A tyrosine stands out among the lysines, acidic residues and small hydrophobic side chains that line a helical site on the cell division protein ZapA from Runella, the target of the nanobody examined here. Every structure is modelled, and each effect described rests on a computed assessment of the interface rather than a measurement.

Target sequence: MESKKRRPPINITIGNKSFELRTSSEFEEELIRKAAKLVTEQIEYRMTNKKGEVNLEEILSMVCLDATVARLKGDYDLRILKEDVFKNLDTIQNNFQSTT

Starting nanobody: QVQLVESGGGLVQAGGSLRLSCAASGFTDGIEIMAWFRRAPGKEREFVAAIYWYNGETYYADSVKGRFTISRDHAKNTVSLQMNSLRPEDTAVYYCAASFFFLILKNDPDDYHYWGQGTRVTVSA

The two are predicted to dock like this:
């Protein structure tokens, strides 16, 4: 029996900015908190280790690009894994259907 | 904050084998790539091998390709370097490194955020 729940909002920090968000589950909250920490660490590293003058907008653009490429690669890898699993299941089914 | 600890270094005869291990601890969720670098006396750090943590794609320096194998163990949070057919020129301190970035120059030490203290490998003739 699933009860109707109103989850309280959470407060997260990214860099030096605070955000109030609502989440749908404890798992989603955990992911959001981990992501905020990772984004903050990448921002701080890029700010500290920049060569020349690079503004915050450029740094945030690179953080977003890196995260988005990683997500797209993950989606692709998952699709390939699913296709490989289906191929192996088809092979098993074909072997069972074979009679000699 | 991530800590990397190498182990498995030592003295080995040419033609022999050695397996290095690197244990990662702390906040490891952000690690995208792990790598091995080495530094021979009087030289700068040299790229050896890298592995993307989640998809397992690997990259090797030409000088070690076919002889060294990098692998990872998600359960132990470790990366390993199997070194076969060792040569005297492989003598170096070997360092484990990790990057938060997905888009890096894998052979550029400046793209790696965490470093171990190193483990010494000596290959005798």
């Amino acid at each position: 029996m699933e009860s109707k729940k109103r989850r309280p909002p959470i407060n997260i920090t990214i860099g030096n900015k605070s955000f109030e968000l609502r989440t749908s589950s404890e798992f989603e909250e955990e992911l959001i908190r981990k992501a905020a920490k990772l984004v903050t660490e990448q921002i701080e590293y890029r700010m500290t280790n920049k060569k020349g003058e690079v503004n915050l907008e450029e740094i945030l653009s690179m953080v977003c690009l890196d995260a988005t490429v990683a997500r797209l690669k993950g989606d692709y890898d998952l699709r390939i894994l699913k296709e490989d699993v289906f191929k192996n299941l088809d092979t098993i089914q074909n072997n069972f259907q074979s009679t000699t | 904050q991530v800590q990397l600890v190498e182990s498995g270094g030592g003295l080995v005869q040419a033609g022999g084998s050695l397996r290095l291990s690197c244990a990662a601890s702390g906040f490891t969720d952000g690690i995208e790539i792990m790598a091995w670098f080495r530094r021979a006396p009087g030289k700068e750090r040299e790229f050896v091998a890298a592995i993307y943590w989640y998809n397992g794609e690997t990259y090797y320096a030409d000088s070690v390709k076919g002889r060294f194998t990098i692998s990872r163990d998600h359960a132990k949070n470790t990366v390993s370097l199997q070194m076969n057919s060792l040569r005297p020129e492989d003598t170096a301190v070997y360092y484990c490194a990790a990057s938060f970035f997905f888009l890096i120059l894998k052979n550029d030490p400046d793209d790696y955020h965490y470093w171990g203290q190193g483990t010494r490998v000596t290959v005798s003739a």

Numbering is sequential along each chain and follows no antibody scheme. In the starting model, the binder's CDR3 lies against that tyrosine, target Tyr45, and spans two helical stretches, Glu41 to Arg46 and Leu65 to Lys73. CDR1 meets target Lys34, Lys37, Leu38 and Glu41, while CDR2 reaches target Lys73 and Asp77. All mutations are in the binder.

The first step changes leucine 103 to threonine and histidine 113 to valine. The leucine rests against target Leu65, Asp66 and Val69, and the histidine against target Tyr45. Once the pair is introduced, the predicted interaction persists about unaltered, and the starting design is kept. Thr103 trades the packing for a side-chain hydrogen bond to target Asp66, Val113 stays on the tyrosine, and binder Phe100 gains contacts, so gains and losses may balance.

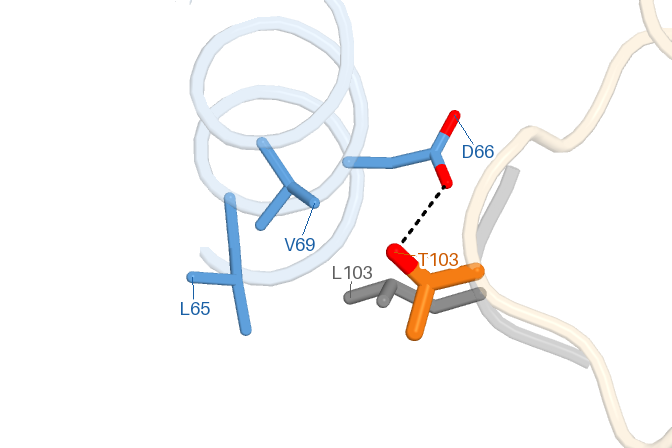
Leucine 103 to threonine, with the old side chain in gray, the new one in orange and target Leu65, Asp66 and Val69 in blue. These views use one predicted model apiece and draw its polar contacts as dashes; the discussion ignores those that don't recur across predictions.

The next step changes aspartate 29 to tryptophan and phenylalanine 102 to alanine. The aspartate forms a salt bridge with target Lys34, and the phenylalanine covers target Val69, Ala70 and Lys73. The variant's modelled interaction loses much strength against the starting design. The binder can no longer be placed reliably, and losing either the charge pair or the ring could be responsible.

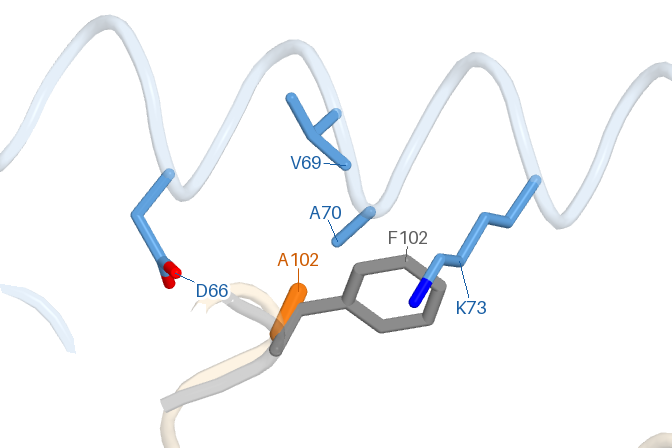
Phenylalanine 102 to alanine, beside target Asp66, Val69, Ala70 and Lys73.

Phenylalanine 102 to alanine is then paired with phenylalanine 100 to leucine, which replaces a ring lying on target Glu41. In their presence, predicted binding appears diminished. Leu100 still touches the glutamate, but Ala102 packs only against target Ala70, and the salt bridge from binder Glu57 to target Lys73 disappears. Poorer coverage of that helix is a likely cause.

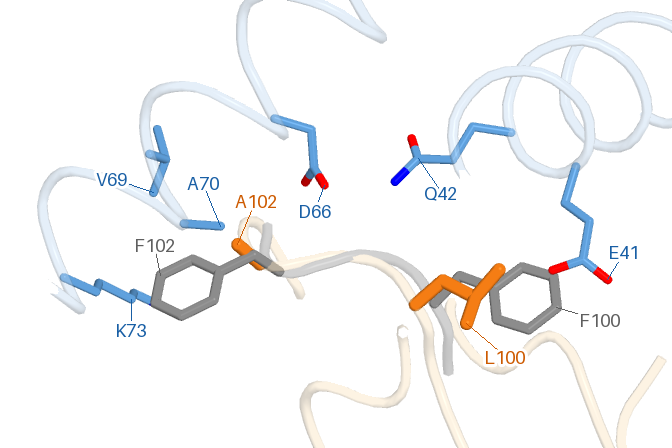
Phenylalanine 102 to alanine and phenylalanine 100 to leucine, near target Glu41, Gln42, Val69 and Ala70.

The same two rings are replaced again, by phenylalanine 100 to glutamate and phenylalanine 102 to alanine. Once these are introduced, the computed interaction weakens sharply, and no dependable binding geometry emerges. Only position 100 differs from the preceding variant, so the steeper fall suggests repulsion between the new carboxylate and target Glu41.

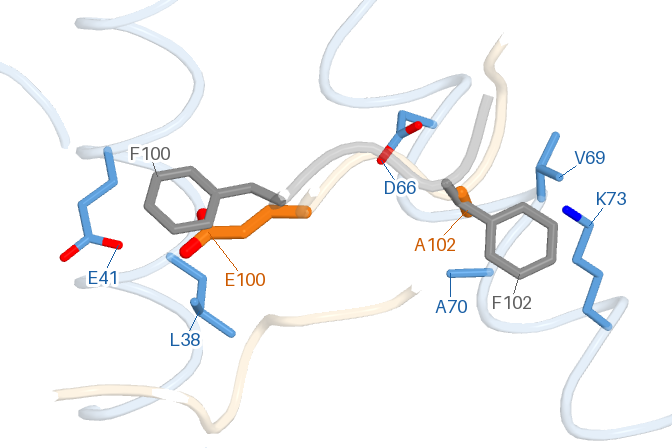
Phenylalanine 102 to alanine and phenylalanine 100 to glutamate, near target Leu38, Glu41, Val69 and Ala70.

Glutamate 57 to tyrosine comes with histidine 113 to leucine. The glutamate pairs with target Lys73, close to the like charge of target Asp77, and the histidine touches target Tyr45. This variant's predicted interaction loses strength against the starting design. Leu113 keeps the tyrosine contact, whereas Tyr57 finds no lasting partner, which points tentatively to the lost salt bridge.

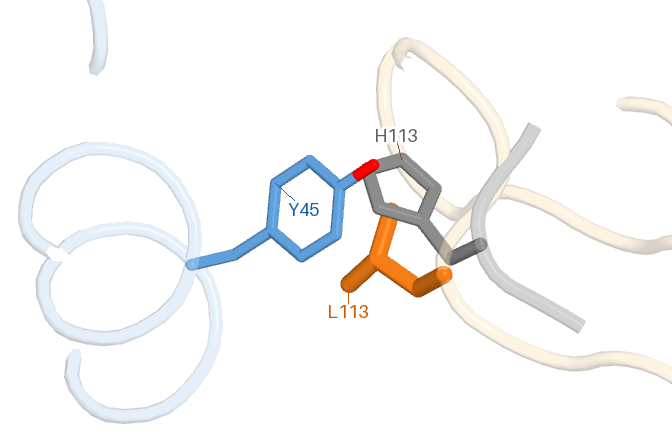
Histidine 113 to leucine, beside target Tyr45.

The next mutations are phenylalanine 100 to arginine, at target Glu41, and leucine 103 to isoleucine, at target Leu65, Asp66 and Val69. In their presence, predicted binding appears enhanced, and the variant becomes the best design so far. Arg100 forms a salt bridge with the glutamate and lies against target Leu38, while Ile103 reproduces the leucine's contacts. The new charge pair is a plausible explanation, although the step does not separate the two mutations.

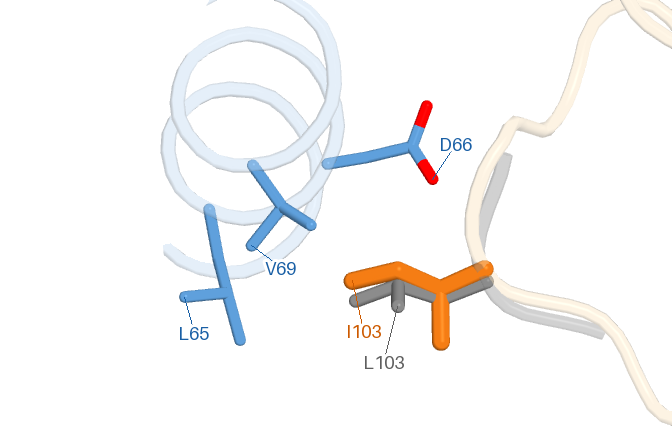
Leucine 103 to isoleucine, against target Leu65, Asp66 and Val69.

On this new background, phenylalanine 102 to valine accompanies isoleucine 103 to leucine, both facing the target helix from Leu65 to Lys73. Once they are introduced, the modelled interaction weakens greatly. Both positions keep their partners, so the contacts do not explain the drop, though valine may fill the space less completely than a ring.

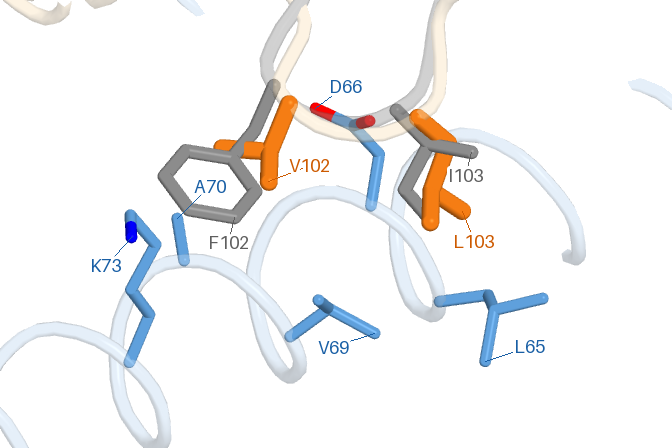
Phenylalanine 102 to valine and isoleucine 103 to leucine, with target Leu65, Asp66, Val69, Ala70 and Lys73.

Glutamate 57 to glutamine and phenylalanine 102 to asparagine replace two residues that touch target Lys73. The variant's computed interaction loses strength against the best design so far. Gln57 makes no stable contact, while Asn102 hydrogen bonds to target Asp66 and binder Glu32 takes over the pairing with the lysine. These polar contacts apparently do not make up for the ring and the original salt bridge.

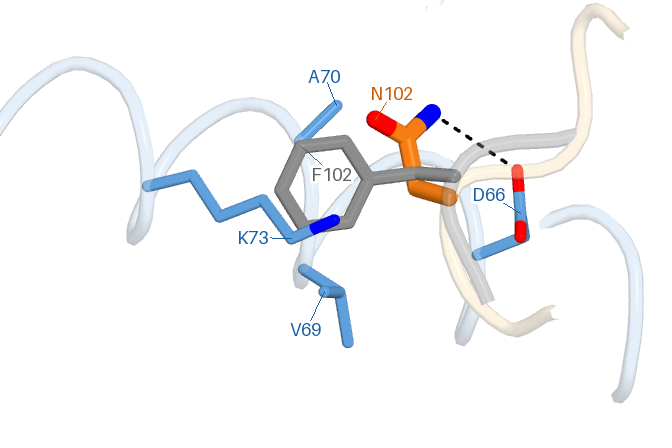
Phenylalanine 102 to asparagine, with target Asp66, Val69, Ala70 and Lys73.

Glutamate 57 to arginine is combined with phenylalanine 101 to proline. The glutamate pairs with target Lys73, and the ring lies across target Gln42, Tyr45 and Arg46. With both mutations present, predicted binding appears severely diminished, and the binder's position becomes uncertain. Arginine may repel the lysine, and proline may distort CDR3 as well as removing the ring.

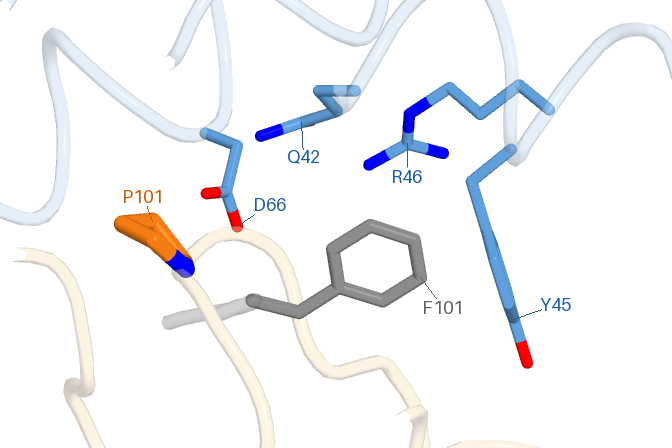
Phenylalanine 101 to proline, overlaid on the earlier design's pose beside target Gln42, Tyr45, Arg46 and Asp66.

Isoleucine 103 to valine alters the side chain touching target Leu65, Asp66 and Val69. Once it is introduced, the predicted interaction weakens sharply, leaving no reliable model of the contacts. Lost packing may contribute, but size alone is an incomplete explanation, since the similarly small threonine is tolerated in the first step. Threonine's hydrogen bond or that variant's different background might account for the contrast.

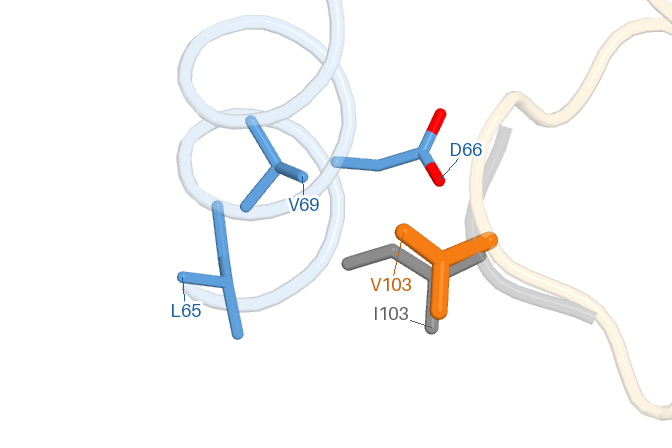
Isoleucine 103 to valine, overlaid on the earlier design's pose beside target Leu65, Asp66 and Val69.

Arginine 100 to tyrosine and phenylalanine 102 to tryptophan change the partner of target Glu41 and the ring over target Val69, Ala70 and Lys73. The variant's modelled interaction loses strength against the best design so far. Trp102 keeps the same contacts, and Tyr100 offers the glutamate a hydrogen bond in place of a salt bridge. The missing charge may be the cost, though tryptophan's bulk cannot be excluded.

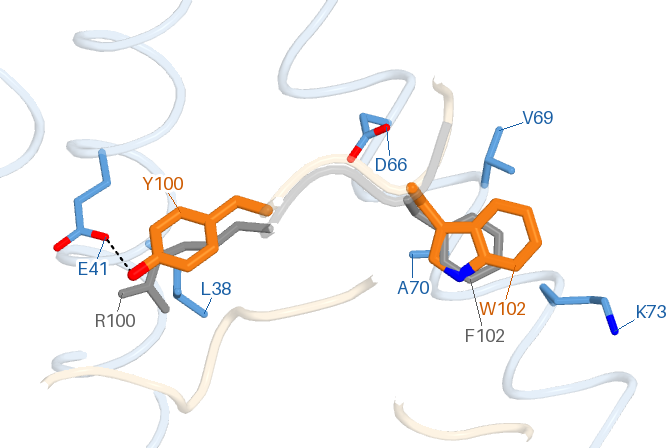
Phenylalanine 102 to tryptophan and arginine 100 to tyrosine, near target Leu38, Glu41, Val69 and Lys73.

Phenylalanine 102 to valine, on that same patch, is next joined by aspartate 111 to asparagine, at a position without a consistent target contact. In their presence, computed binding appears greatly diminished. Asn111 remains unengaged, Val102 falls short of target Lys73, and binder Glu57 loses its bridge to that lysine. Both variants carrying Val102 thus fare poorly, suggesting that a short, branched side chain is ill suited here.

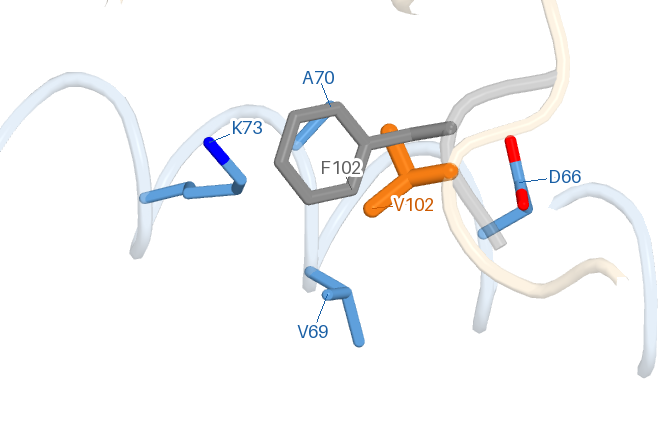
Phenylalanine 102 to valine, with target Asp66, Val69, Ala70 and Lys73.

Phenylalanine 101 to asparagine replaces the ring on target Gln42, Tyr45 and Arg46. Once it is introduced, the predicted interaction weakens. Asn101 only grazes these residues and target Asp66, probably because a small amide cannot match the broad face that a ring presents to a tyrosine and its long neighbours.

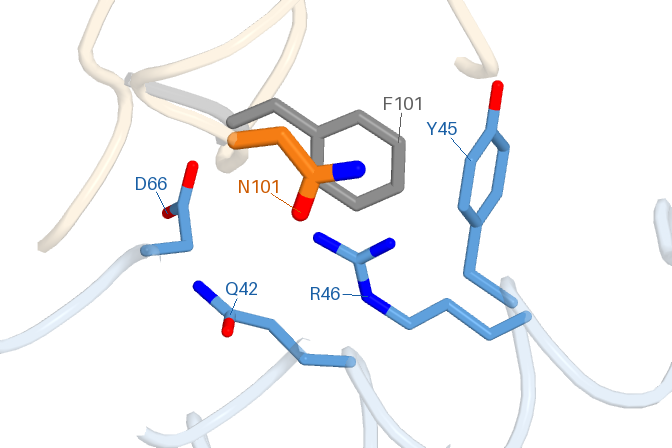
Phenylalanine 101 to asparagine, with target Gln42, Tyr45, Arg46 and Asp66.

Histidine 113 to tyrosine changes another ring resting on target Tyr45. The variant's modelled interaction gains strength over the best design so far, and the mutation is carried forward. Tyr113 retains that contact and also reaches target Gln42, so the larger ring probably covers more of the helix.

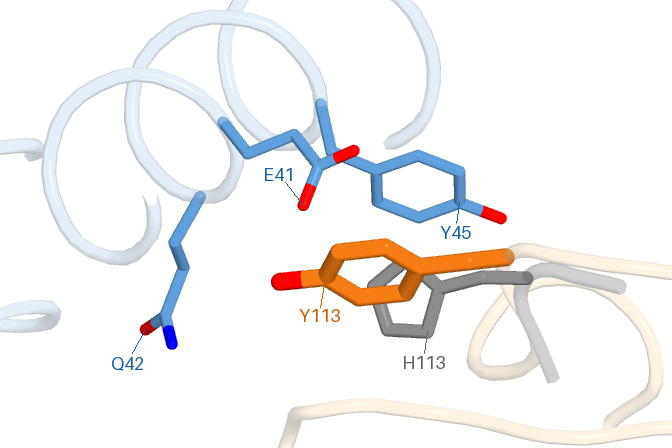
Histidine 113 to tyrosine, with target Glu41, Gln42 and Tyr45.

Tyrosine 54 to arginine is tried with tyrosine 114 to phenylalanine. The former tyrosine has no regular target partner, and the latter hydrogen bonds to target Glu41 in the current model. With both mutations present, predicted binding appears enhanced, and both are kept. Arg54 donates a hydrogen bond to the backbone of target Ala70, while Phe114 only brushes the glutamate. The added CDR2 contact may outweigh the lost bond, but neither mutation is tested alone.

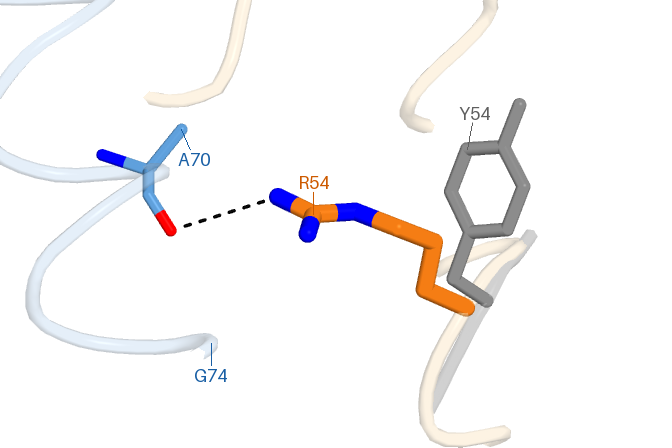
Tyrosine 54 to arginine, beside target Ala70 and Gly74.

Arginine 100 to leucine and phenylalanine 101 to proline follow. The arginine engages target Leu38 and Glu41, and the ring now spans target Gln42, Tyr45, Arg46 and Lys50. Once the pair is introduced, the computed interaction weakens greatly. Leu100 packs without a salt bridge, Pro101 touches only the tyrosine, and CDR1 loses hold of target Lys34, suggesting a disturbance that spreads beyond CDR3.

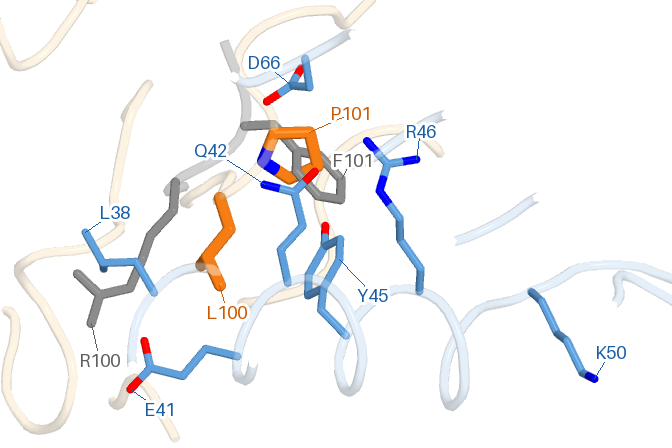
Phenylalanine 101 to proline and arginine 100 to leucine, near target Leu38, Glu41, Tyr45 and Lys50.

Aspartate 29 to arginine changes the CDR1 residue paired with target Lys34. This variant's predicted interaction loses much strength against the best design so far. Arg29 still lies against the lysine, so an attraction has presumably become a repulsion between positive charges.

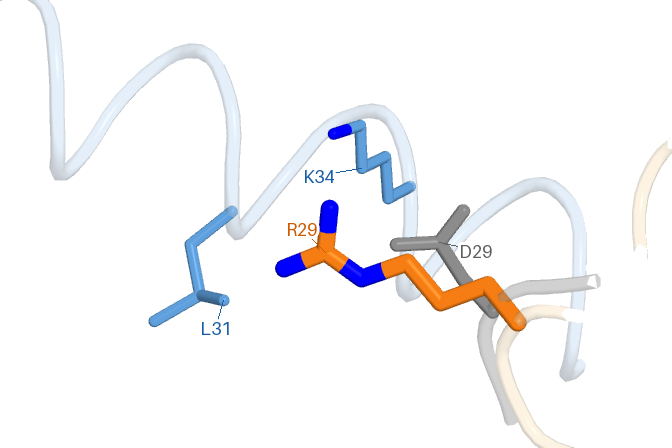
Aspartate 29 to arginine, beside target Leu31 and Lys34.

Arginine 100 to histidine alters the side chain on target Leu38 and Glu41. In its presence, modelled binding appears diminished. His100 keeps the leucine contact but makes only a hydrogen bond to the glutamate, and binder Arg54 loses its bond to target Ala70. Histidine is shorter and mostly neutral, which supports a preference for a long, positive side chain here.

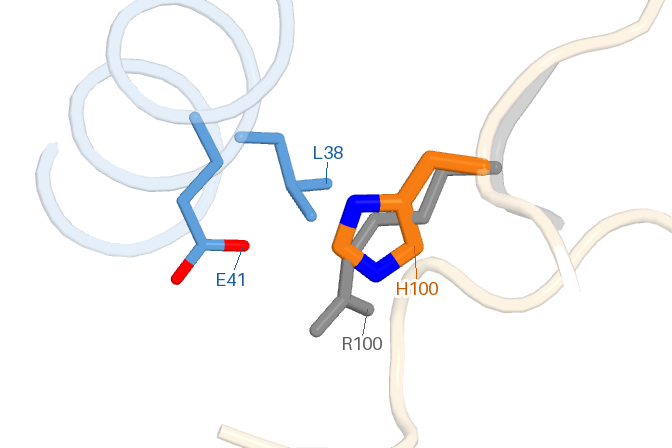
Arginine 100 to histidine, beside target Leu38 and Glu41.

The best design overall combines tyrosine 54 to arginine, phenylalanine 100 to arginine, leucine 103 to isoleucine, histidine 113 to tyrosine and tyrosine 114 to phenylalanine. Its interface is modelled with confidence, and its predicted binding is far better than that of the starting design.

Final nanobody: QVQLVESGGGLVQAGGSLRLSCAASGFTDGIEIMAWFRRAPGKEREFVAAIYWRNGETYYADSVKGRFTISRDHAKNTVSLQMNSLRPEDTAVYYCAASRFFIILKNDPDDYYFWGQGTRVTVSA

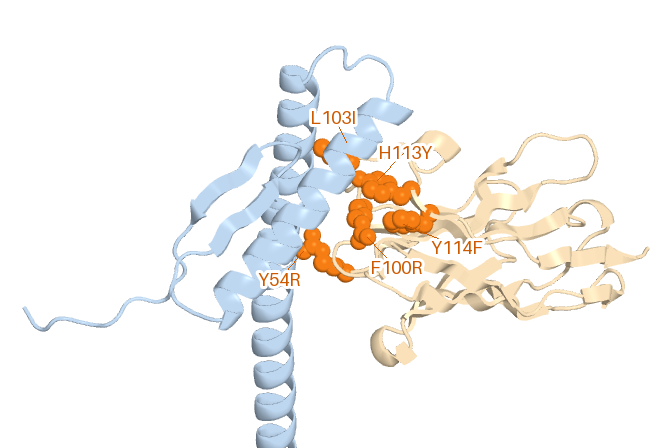
The whole final complex, with the target in pale blue, the binder in pale orange and the side chains that differ from the start as orange spheres.

Against this target, the predictions favor an interface built on binder positions 100 to 103. They prefer arginine at 100 facing target Glu41, phenylalanine at 101 across target Tyr45, and phenylalanine at 102 over target Val69, Ala70 and Lys73, although 102 is never changed alone. Isoleucine suits 103, whose backbone joins that of 102 in hydrogen bonding to target Asp66. Around this core, they favor tyrosine at 113 and an acid at 29 opposite target Lys34, with less direct support for glutamate at 57 opposite target Lys73 and for the binder's Arg54 and Phe114 together. They disfavor like charges facing target Lys34, Glu41 or Lys73, small side chains in place of the rings at 101 and 102, proline at 101, and valine at 103.